Interviewer: This site on a Cro/Cl family transcriptional regulator from Halieaceae mixes hydrophobic side chains with acidic and basic ones. How does a binder cover the greasy surface while accommodating both kinds of charge?

The target sequence is: MTIEEVLKIWTPARLSEVLGTSIQNVCGWMREDRIPMGRQYELQVKSGGRLQASNFDPERDYLANGQRRGRRQP

The starting design, a 79-residue minibinder, is: MSEKAMRKLRRLLKLLKDLVSRFPELLKNPSPEEREYHREDKEVIRELIEDFEKKIKENPVSEEIRKAFEEVKRVFNSL

Computed backbone of the complex, before any changes:
């Protein structure tokens, strides 16, 4: 999951409360564009599986393979 | 600035654009509890805007990024 996807569900203040972490940690994740894997697993559970823990970055990786325009992703 | 740092900066700019654009709707008729969350969220956005501004003063960025950041600041200041 990306911090962008997470912030569509919880605003930064709400996210810090959901995880029981400081709002400064959430700011750091926004600056670094990265959520620690342990926190990603917590969010996967708390989102009922809507969010999935992953090191994969769809924006980075799929743009590099943008040769199949107009196809739906699996 | 490195390519990785520039990518993070562009992604942070996108996050800020998305947050400030959604904020007027979130501020409509908030409960007392929601009002406190919105106050904290505004402080986060302000802090990150200040951090962004420091970075672009220390590291020149494209005109595109500078213009987009000025727009984010304009929208945020209207909240």
């Amino acid at each position: 999951m990306t911090i962008e996807e997470v912030l569509k569900i919880w605003t930064p203040a709400r996210l810090s409360e959901v995880l029981g972490t400081s709002i400064q940690n959430v700011c750091g994740w926004m600056r670094e564009d990265r959520i620690p894997m342990g926190r990603q697993y917590e969010l996967q559970v708390k989102s009922g599986g809507r969010l999935q823990a992953s090191n994969f970055d769809p924006e980075r990786d799929y743009l590099a393979n943008g040769q199949r325009r107009g196809r739906r992703q699996p | 600035m490195s390519e990785k740092a520039m990518r993070k900066l562009r992604r942070l700019l996108k996050l800020l654009k998305d947050l400030v654009s959604r904020f007027p709707e979130l501020l409509k008729n908030p409960s007392p509890e929601e009002r406190e969350y919105h106050r904290e969220d505004k402080e986060v956005i302000r802090e990150l805007i200040e951090d962004f501004e420091k970075k672009i003063k220390e590291n020149p960025v494209s005109e595109e990024i500078r213009k987009a950041f000025e727009e984010v600041k304009r929208v945020f200041n209207s909240l």

Designer: It lays two helices across the site. All structures and effects on binding here are computed predictions, not laboratory measurements. Each step mutates the working design and is carried forward only if it ranks better.

Interviewer: What happens with R7Y+R22Q?

Designer: Binder R7 has no stable partner, and R22 hydrogen-bonds to the backbone of target L7. The pair ranks better and becomes the working design. Y7 only grazes target D33, Q22 loses the hydrogen bond, and binder R11 gains a salt bridge to target E4. These contacts don't clearly explain the gain.

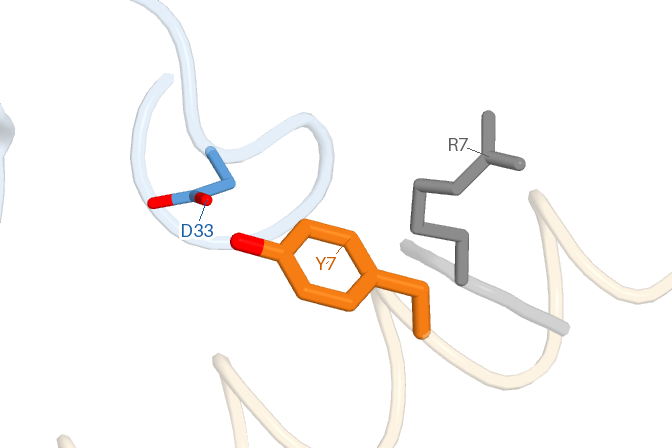
R7Y is shown near target D33, with the old side chain gray, the new one orange and target residues blue. Dashes in these pictures mark polar contacts in a single prediction; the text goes by what most predictions agree on, which may be fewer bonds.

Interviewer: And K4R+E34D+E40Q?

Designer: Binder K4 rests against target E59, E34 brushes target R14, and E40 lies on target A13. The ranking is about the same. R4 and D34 form salt bridges with those partners, while Q40 keeps its contact. Competition from water may leave such bridges worth little.

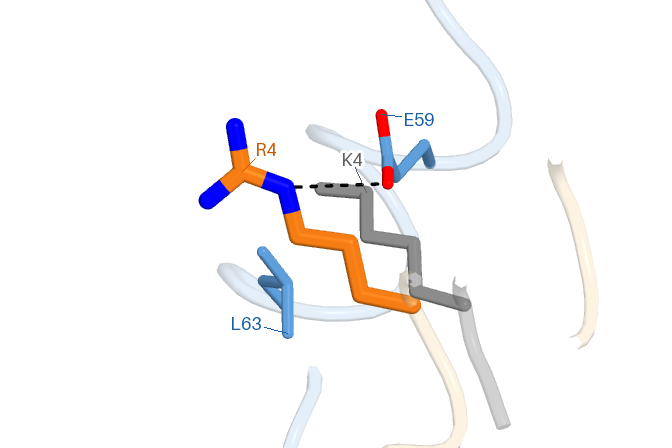
K4R appears with target E59 and L63.

Interviewer: What about L15I+Y37K?

Designer: L15 nestles among target I3, E4, L7 and M30. Y37 covers target A13, R14 and E17, hydrogen-bonding to the last. Predicted affinity decreases. I15 reaches only I3, and K37 pairs with E17 but approaches the positive R14. Lost packing, repulsion or both could be responsible.

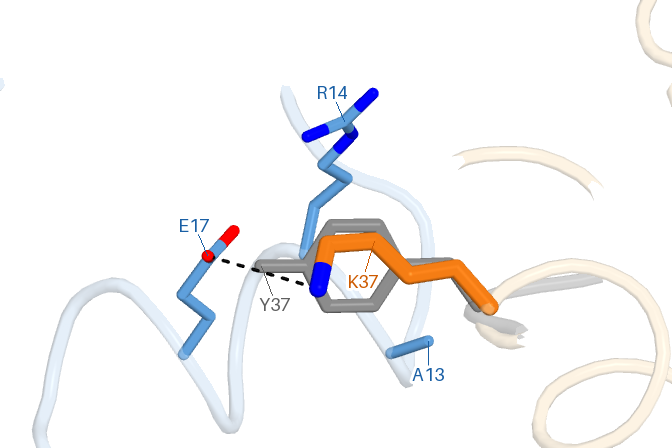
Y37K is overlaid on the new pose beside target A13, R14 and E17.

Interviewer: How does L26Y+E40V fare?

Designer: L26, in a binder loop, skims target T11, and E40 touches target A13. Predicted affinity hardly moves. Y26 stays peripheral, while V40 adds target I23, apparently for little net benefit.

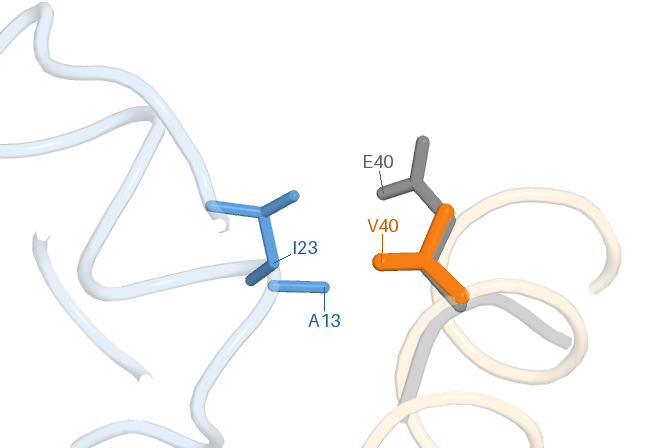
E40V is overlaid near target A13 and I23.

Interviewer: And R11K+L48R?

Designer: R11 bridges target E4 and D33, and L48 lies against target M30 and R31. This ranks far worse. K11 holds only E4, and R48 brings positive charge beside R31. Lysine probably cannot span both acids as arginine's broad tip does, and repulsion may add to the cost.

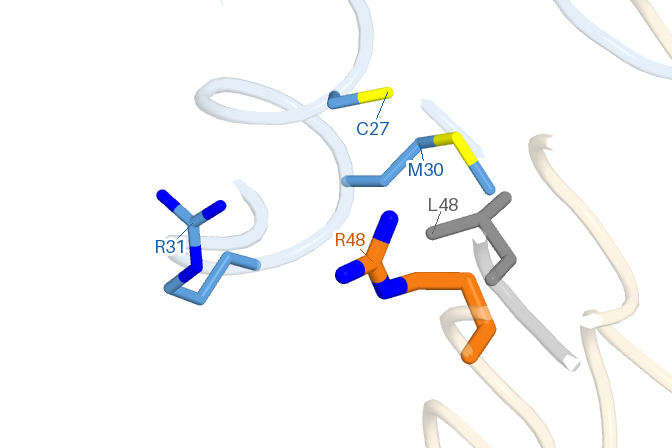
L48R is shown with target C27, M30 and R31.

Interviewer: What does L15Y+E40R do?

Designer: L15 contacts target I3, E4, L7 and M30, while E40 meets target A13. The step is expected to reduce affinity. Y15 gains a hydrogen bond to target D33 but leaves L7, and R40 stays on A13. The larger, polar-tipped ring may fit this patch poorly.

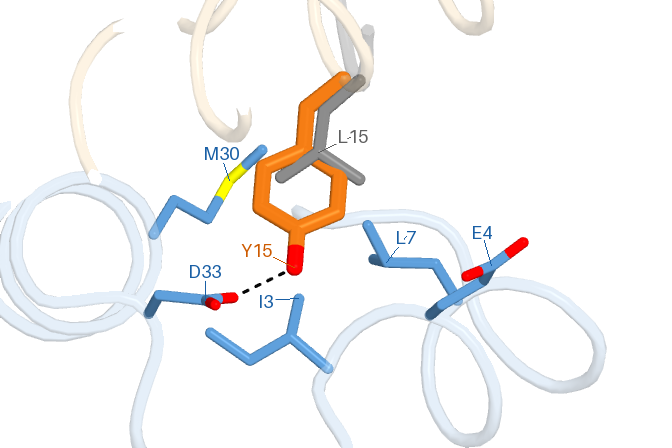
L15Y is overlaid among target I3, E4, L7, M30 and D33.

Interviewer: How about L19V+V44L?

Designer: L19 sits on target P12, and V44 on target P12, I23 and C27. The variant ranks lower. The shorter V19 scarcely reaches the target, L44 adds target M30, and binder L15 loses target L7. Redistributing bulk may disturb how the helices sit.

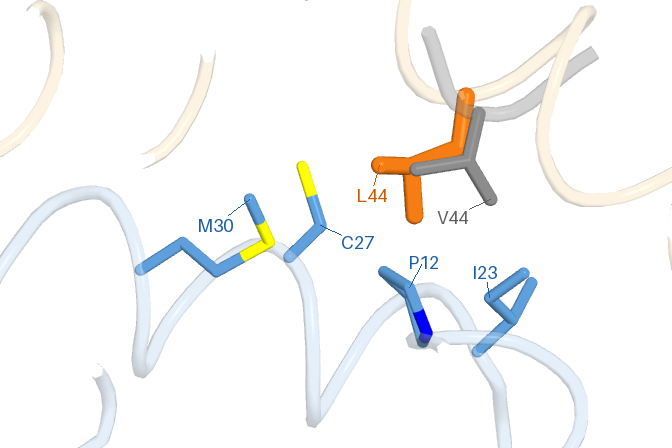
V44L appears with target P12, I23, C27 and M30.

Interviewer: And K4E+D18E+E34L?

Designer: K4 touches target E59, D18 lies near the similarly charged target E4, and E34 grazes target R14. This is predicted to bind more weakly. Binder position 4 shifts to target A64, E18 remains beside the acid, and L34 has no lasting contact. Plausibly, E59 repels the new glutamate at position 4.

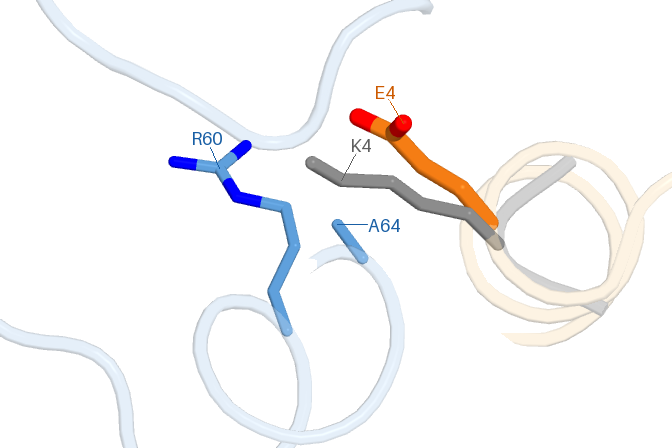
K4E is overlaid near target R60 and A64.

Interviewer: What comes of K4R+E40Q+I49L?

Designer: K4 meets target E59, E40 meets target A13, and I49 has no regular partner. The ranking is essentially level. R4 adds target L63, while Q40 and L49 behave like their predecessors, so the interface probably changes too little to matter.

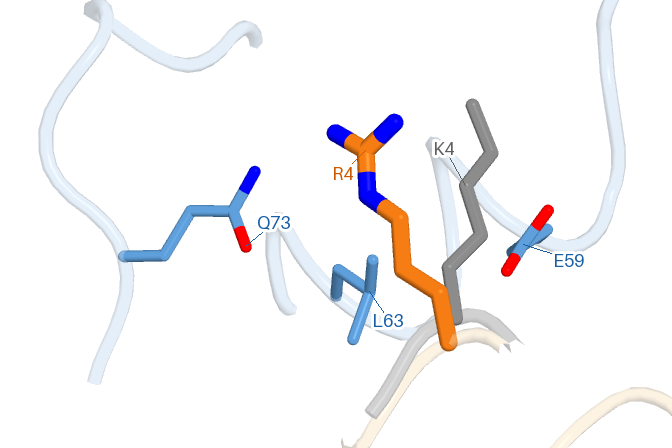
K4R is overlaid beside target E59, L63 and Q73.

Interviewer: And Y7R+V44A?

Designer: Y7 brushes target D33, and V44 covers target P12, I23 and C27. Predicted affinity stays about the same. R7 bridges to target E59, A44 keeps only I23, and binder R11 loses its bridge to target E4. Gains and losses may cancel, or each may be small.

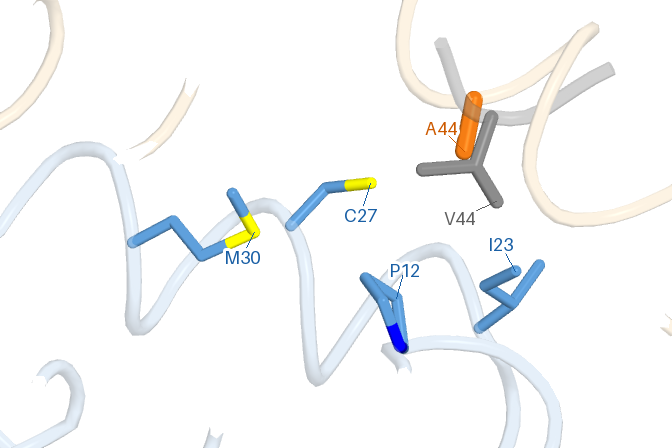
V44A is shown with target P12, I23, C27 and M30.

Interviewer: What about K4R+E64R?

Designer: K4 leans on target E59, while E64, on the binder's third helix, makes no sustained contact. Again the ranking holds roughly steady. R4 adds a salt bridge to E59 and R64 remains unengaged, suggesting that this bridge alone offers little.

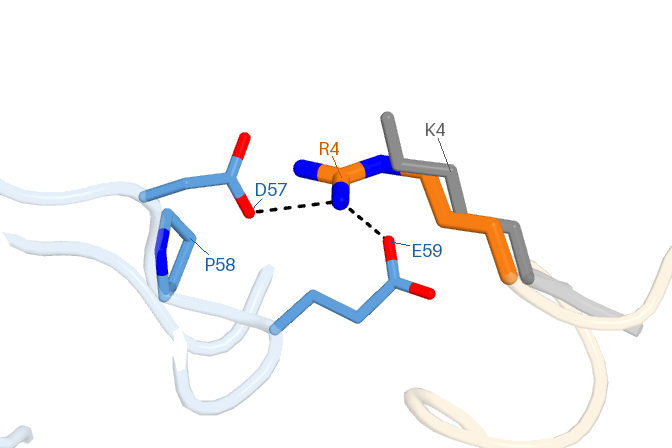
K4R appears with target D57, P58 and E59.

Interviewer: How does K8H+R11T compare?

Designer: Binder K8 pairs with target E32, and R11 with target E4 and D33. It ranks worse. H8 hydrogen-bonds to target E59 and the backbone of target R31, and the new threonine touches D33. These contacts seem not to replace the salt bridges lost at both positions.

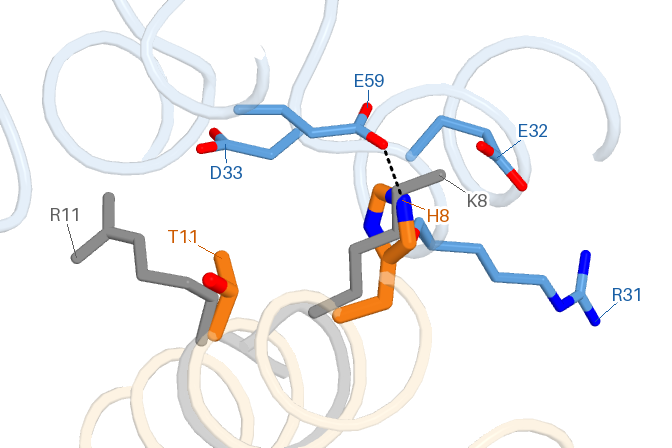
K8H+R11T is overlaid near target R31, E32, D33 and E59.

Interviewer: And Y7F+R11Q?

Designer: Y7 skims target D33, which R11 bridges along with target E4. Predicted affinity decreases sharply. F7 settles against target P58, E59 and Y62, but Q11 hardly reaches D33, and binder L19 leaves target P12. Removing the positive charge between the acids is a likely cause.

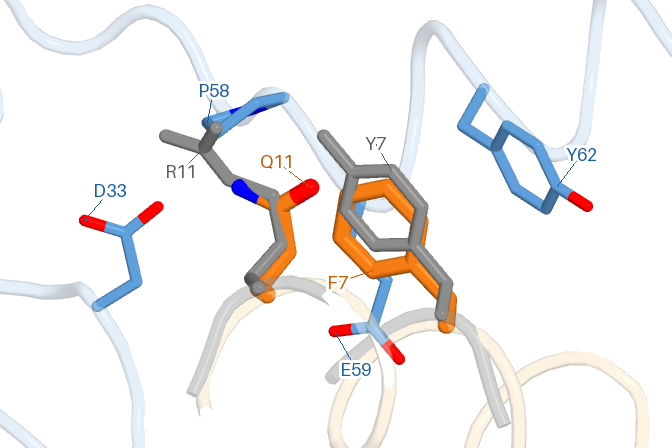
Y7F+R11Q is overlaid beside target D33, P58, E59 and Y62.

Interviewer: What follows from R11K+Y37D+E40M?

Designer: R11 spans target E4 and D33, Y37 covers target A13, R14 and E17, and E40 touches A13. The combination ranks lower. K11 again misses D33, while D37 and M40 contact only A13. Losing either the bridge or the aromatic cover could account for it.

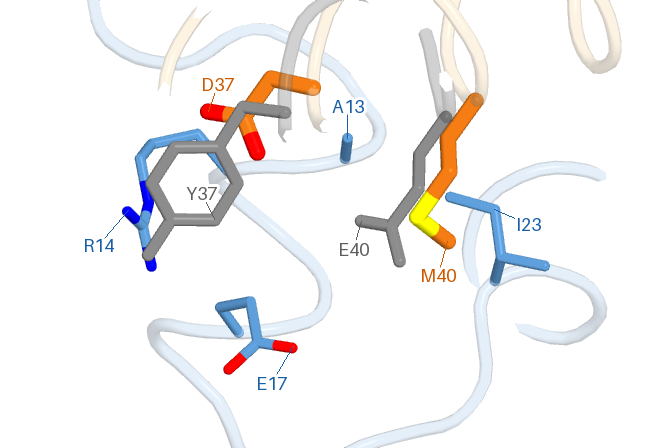
Y37D+E40M is shown with target A13, R14, E17 and I23.

Interviewer: And L15I+L19F+L48R?

Designer: On the target, L15 contacts I3, E4, L7 and M30, L19 contacts P12, and L48 contacts M30 and R31. The variant is predicted to bind far more weakly. I15 retains only E4, F19 adds target T11, and R48 again sits near R31. Poorer packing and repulsion probably combine.

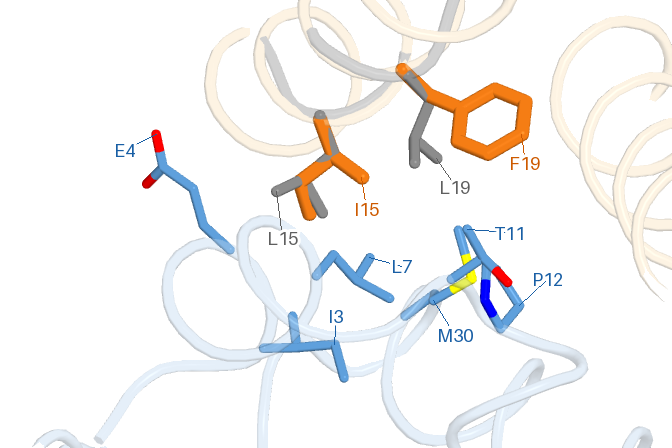
L15I+L19F is overlaid among target I3, E4, L7, T11, P12 and M30.

Interviewer: What about L15Y+D41N+V44A?

Designer: L15 occupies the patch around target L7 and M30. D41 hydrogen-bonds to target T11 and the A13 backbone, and V44 covers target P12, I23 and C27. This ranks much lower. Y15 adds a hydrogen bond to target D33, N41 keeps its hydrogen bonds, and A44 touches only I23. The contacts don't explain so large a drop, though neutral asparagine may suit the start of a target helix less well than aspartate.

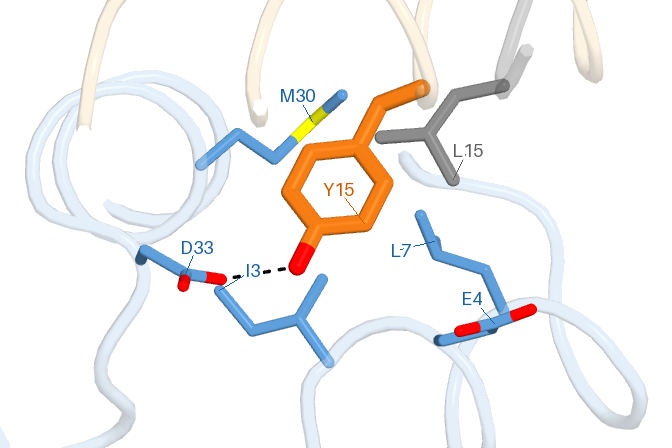
L15Y appears with target I3, E4, L7, M30 and D33.

Interviewer: And K4R+K8L+K28A?

Designer: Binder K4 touches target E59, binder K8 bridges to target E32, and K28, in a loop, has no stable partner. The step is expected to enhance affinity and becomes the working design. R4 now bridges both E32 and E59, L8 rests against E32, and A28 stays unengaged. Since earlier steps containing K4R gave no gain, removing the neighboring lysine may free E32 for arginine, but no mutation is isolated.

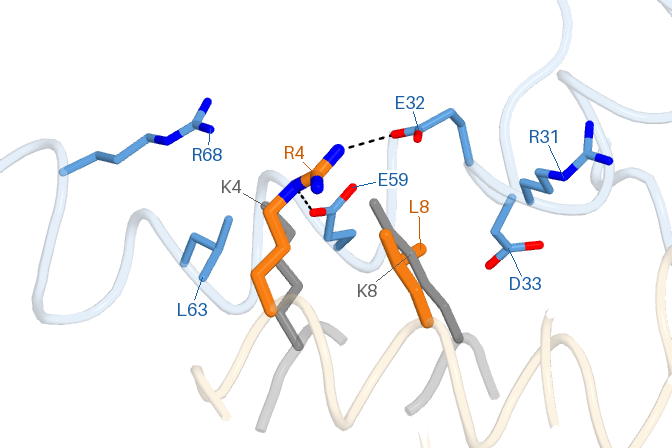
K4R+K8L is shown with target R31, E32, D33, E59, L63 and R68.

Interviewer: How does D18I+Y37K fare?

Designer: D18 sits near target E4, and Y37 lies across target A13, R14 and E17. It ranks far worse. I18 contacts target E4 and K8, while K37 bridges to E17 but again puts positive charge beside R14. That recurring mismatch suggests lysine is a poor substitute, although I18 may contribute.

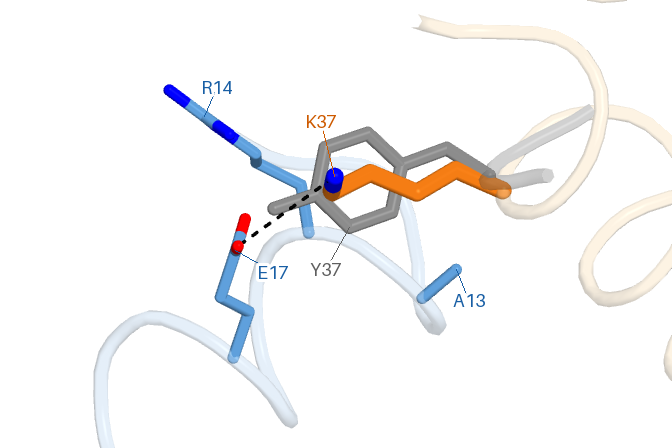
Y37K appears with target A13, R14 and E17.

Interviewer: Which design ranks highest overall?

Designer: The one carrying K4R+R7Y+K8L+R22Q+K28A. It ranks better than the start, and its interface is predicted with confidence.

Its sequence is: MSERAMYLLRRLLKLLKDLVSQFPELLANPSPEEREYHREDKEVIRELIEDFEKKIKENPVSEEIRKAFEEVKRVFNSL

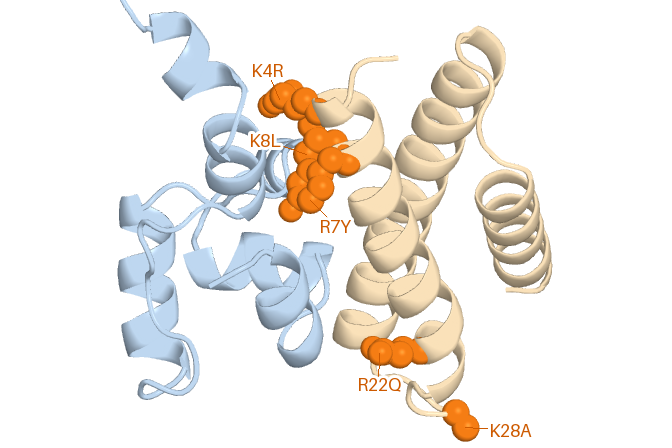
The final complex shows the target in pale blue and the binder in pale orange, with side chains that differ from the start as orange spheres.

Interviewer: So what does this target want from a binder?

Designer: The predictions favor a fitted hydrophobic center: binder L15 against target L7 and M30, L19 on target P12, a modest side chain such as valine at 44, and L48 against target M30 and R31.

Around it, they favor arginine at binder 11, reaching target D33 as well as E4, and arginine at 4 alongside leucine at 8, facing target E32 and E59. The second helix keeps tyrosine at 37 across target A13, R14 and E17, and aspartate at 41 by target T11. Binder E47 and D51 meet target Q24 and R31, though no step tests them.

Because mutations come in groups, individual preferences are inferences. Still, the predictions argue against replacing binder R11 or Y37, putting isoleucine or tyrosine at 15, or placing positive charge beside target R14 or R31. They also give little reward for simply adding a salt bridge at the rim.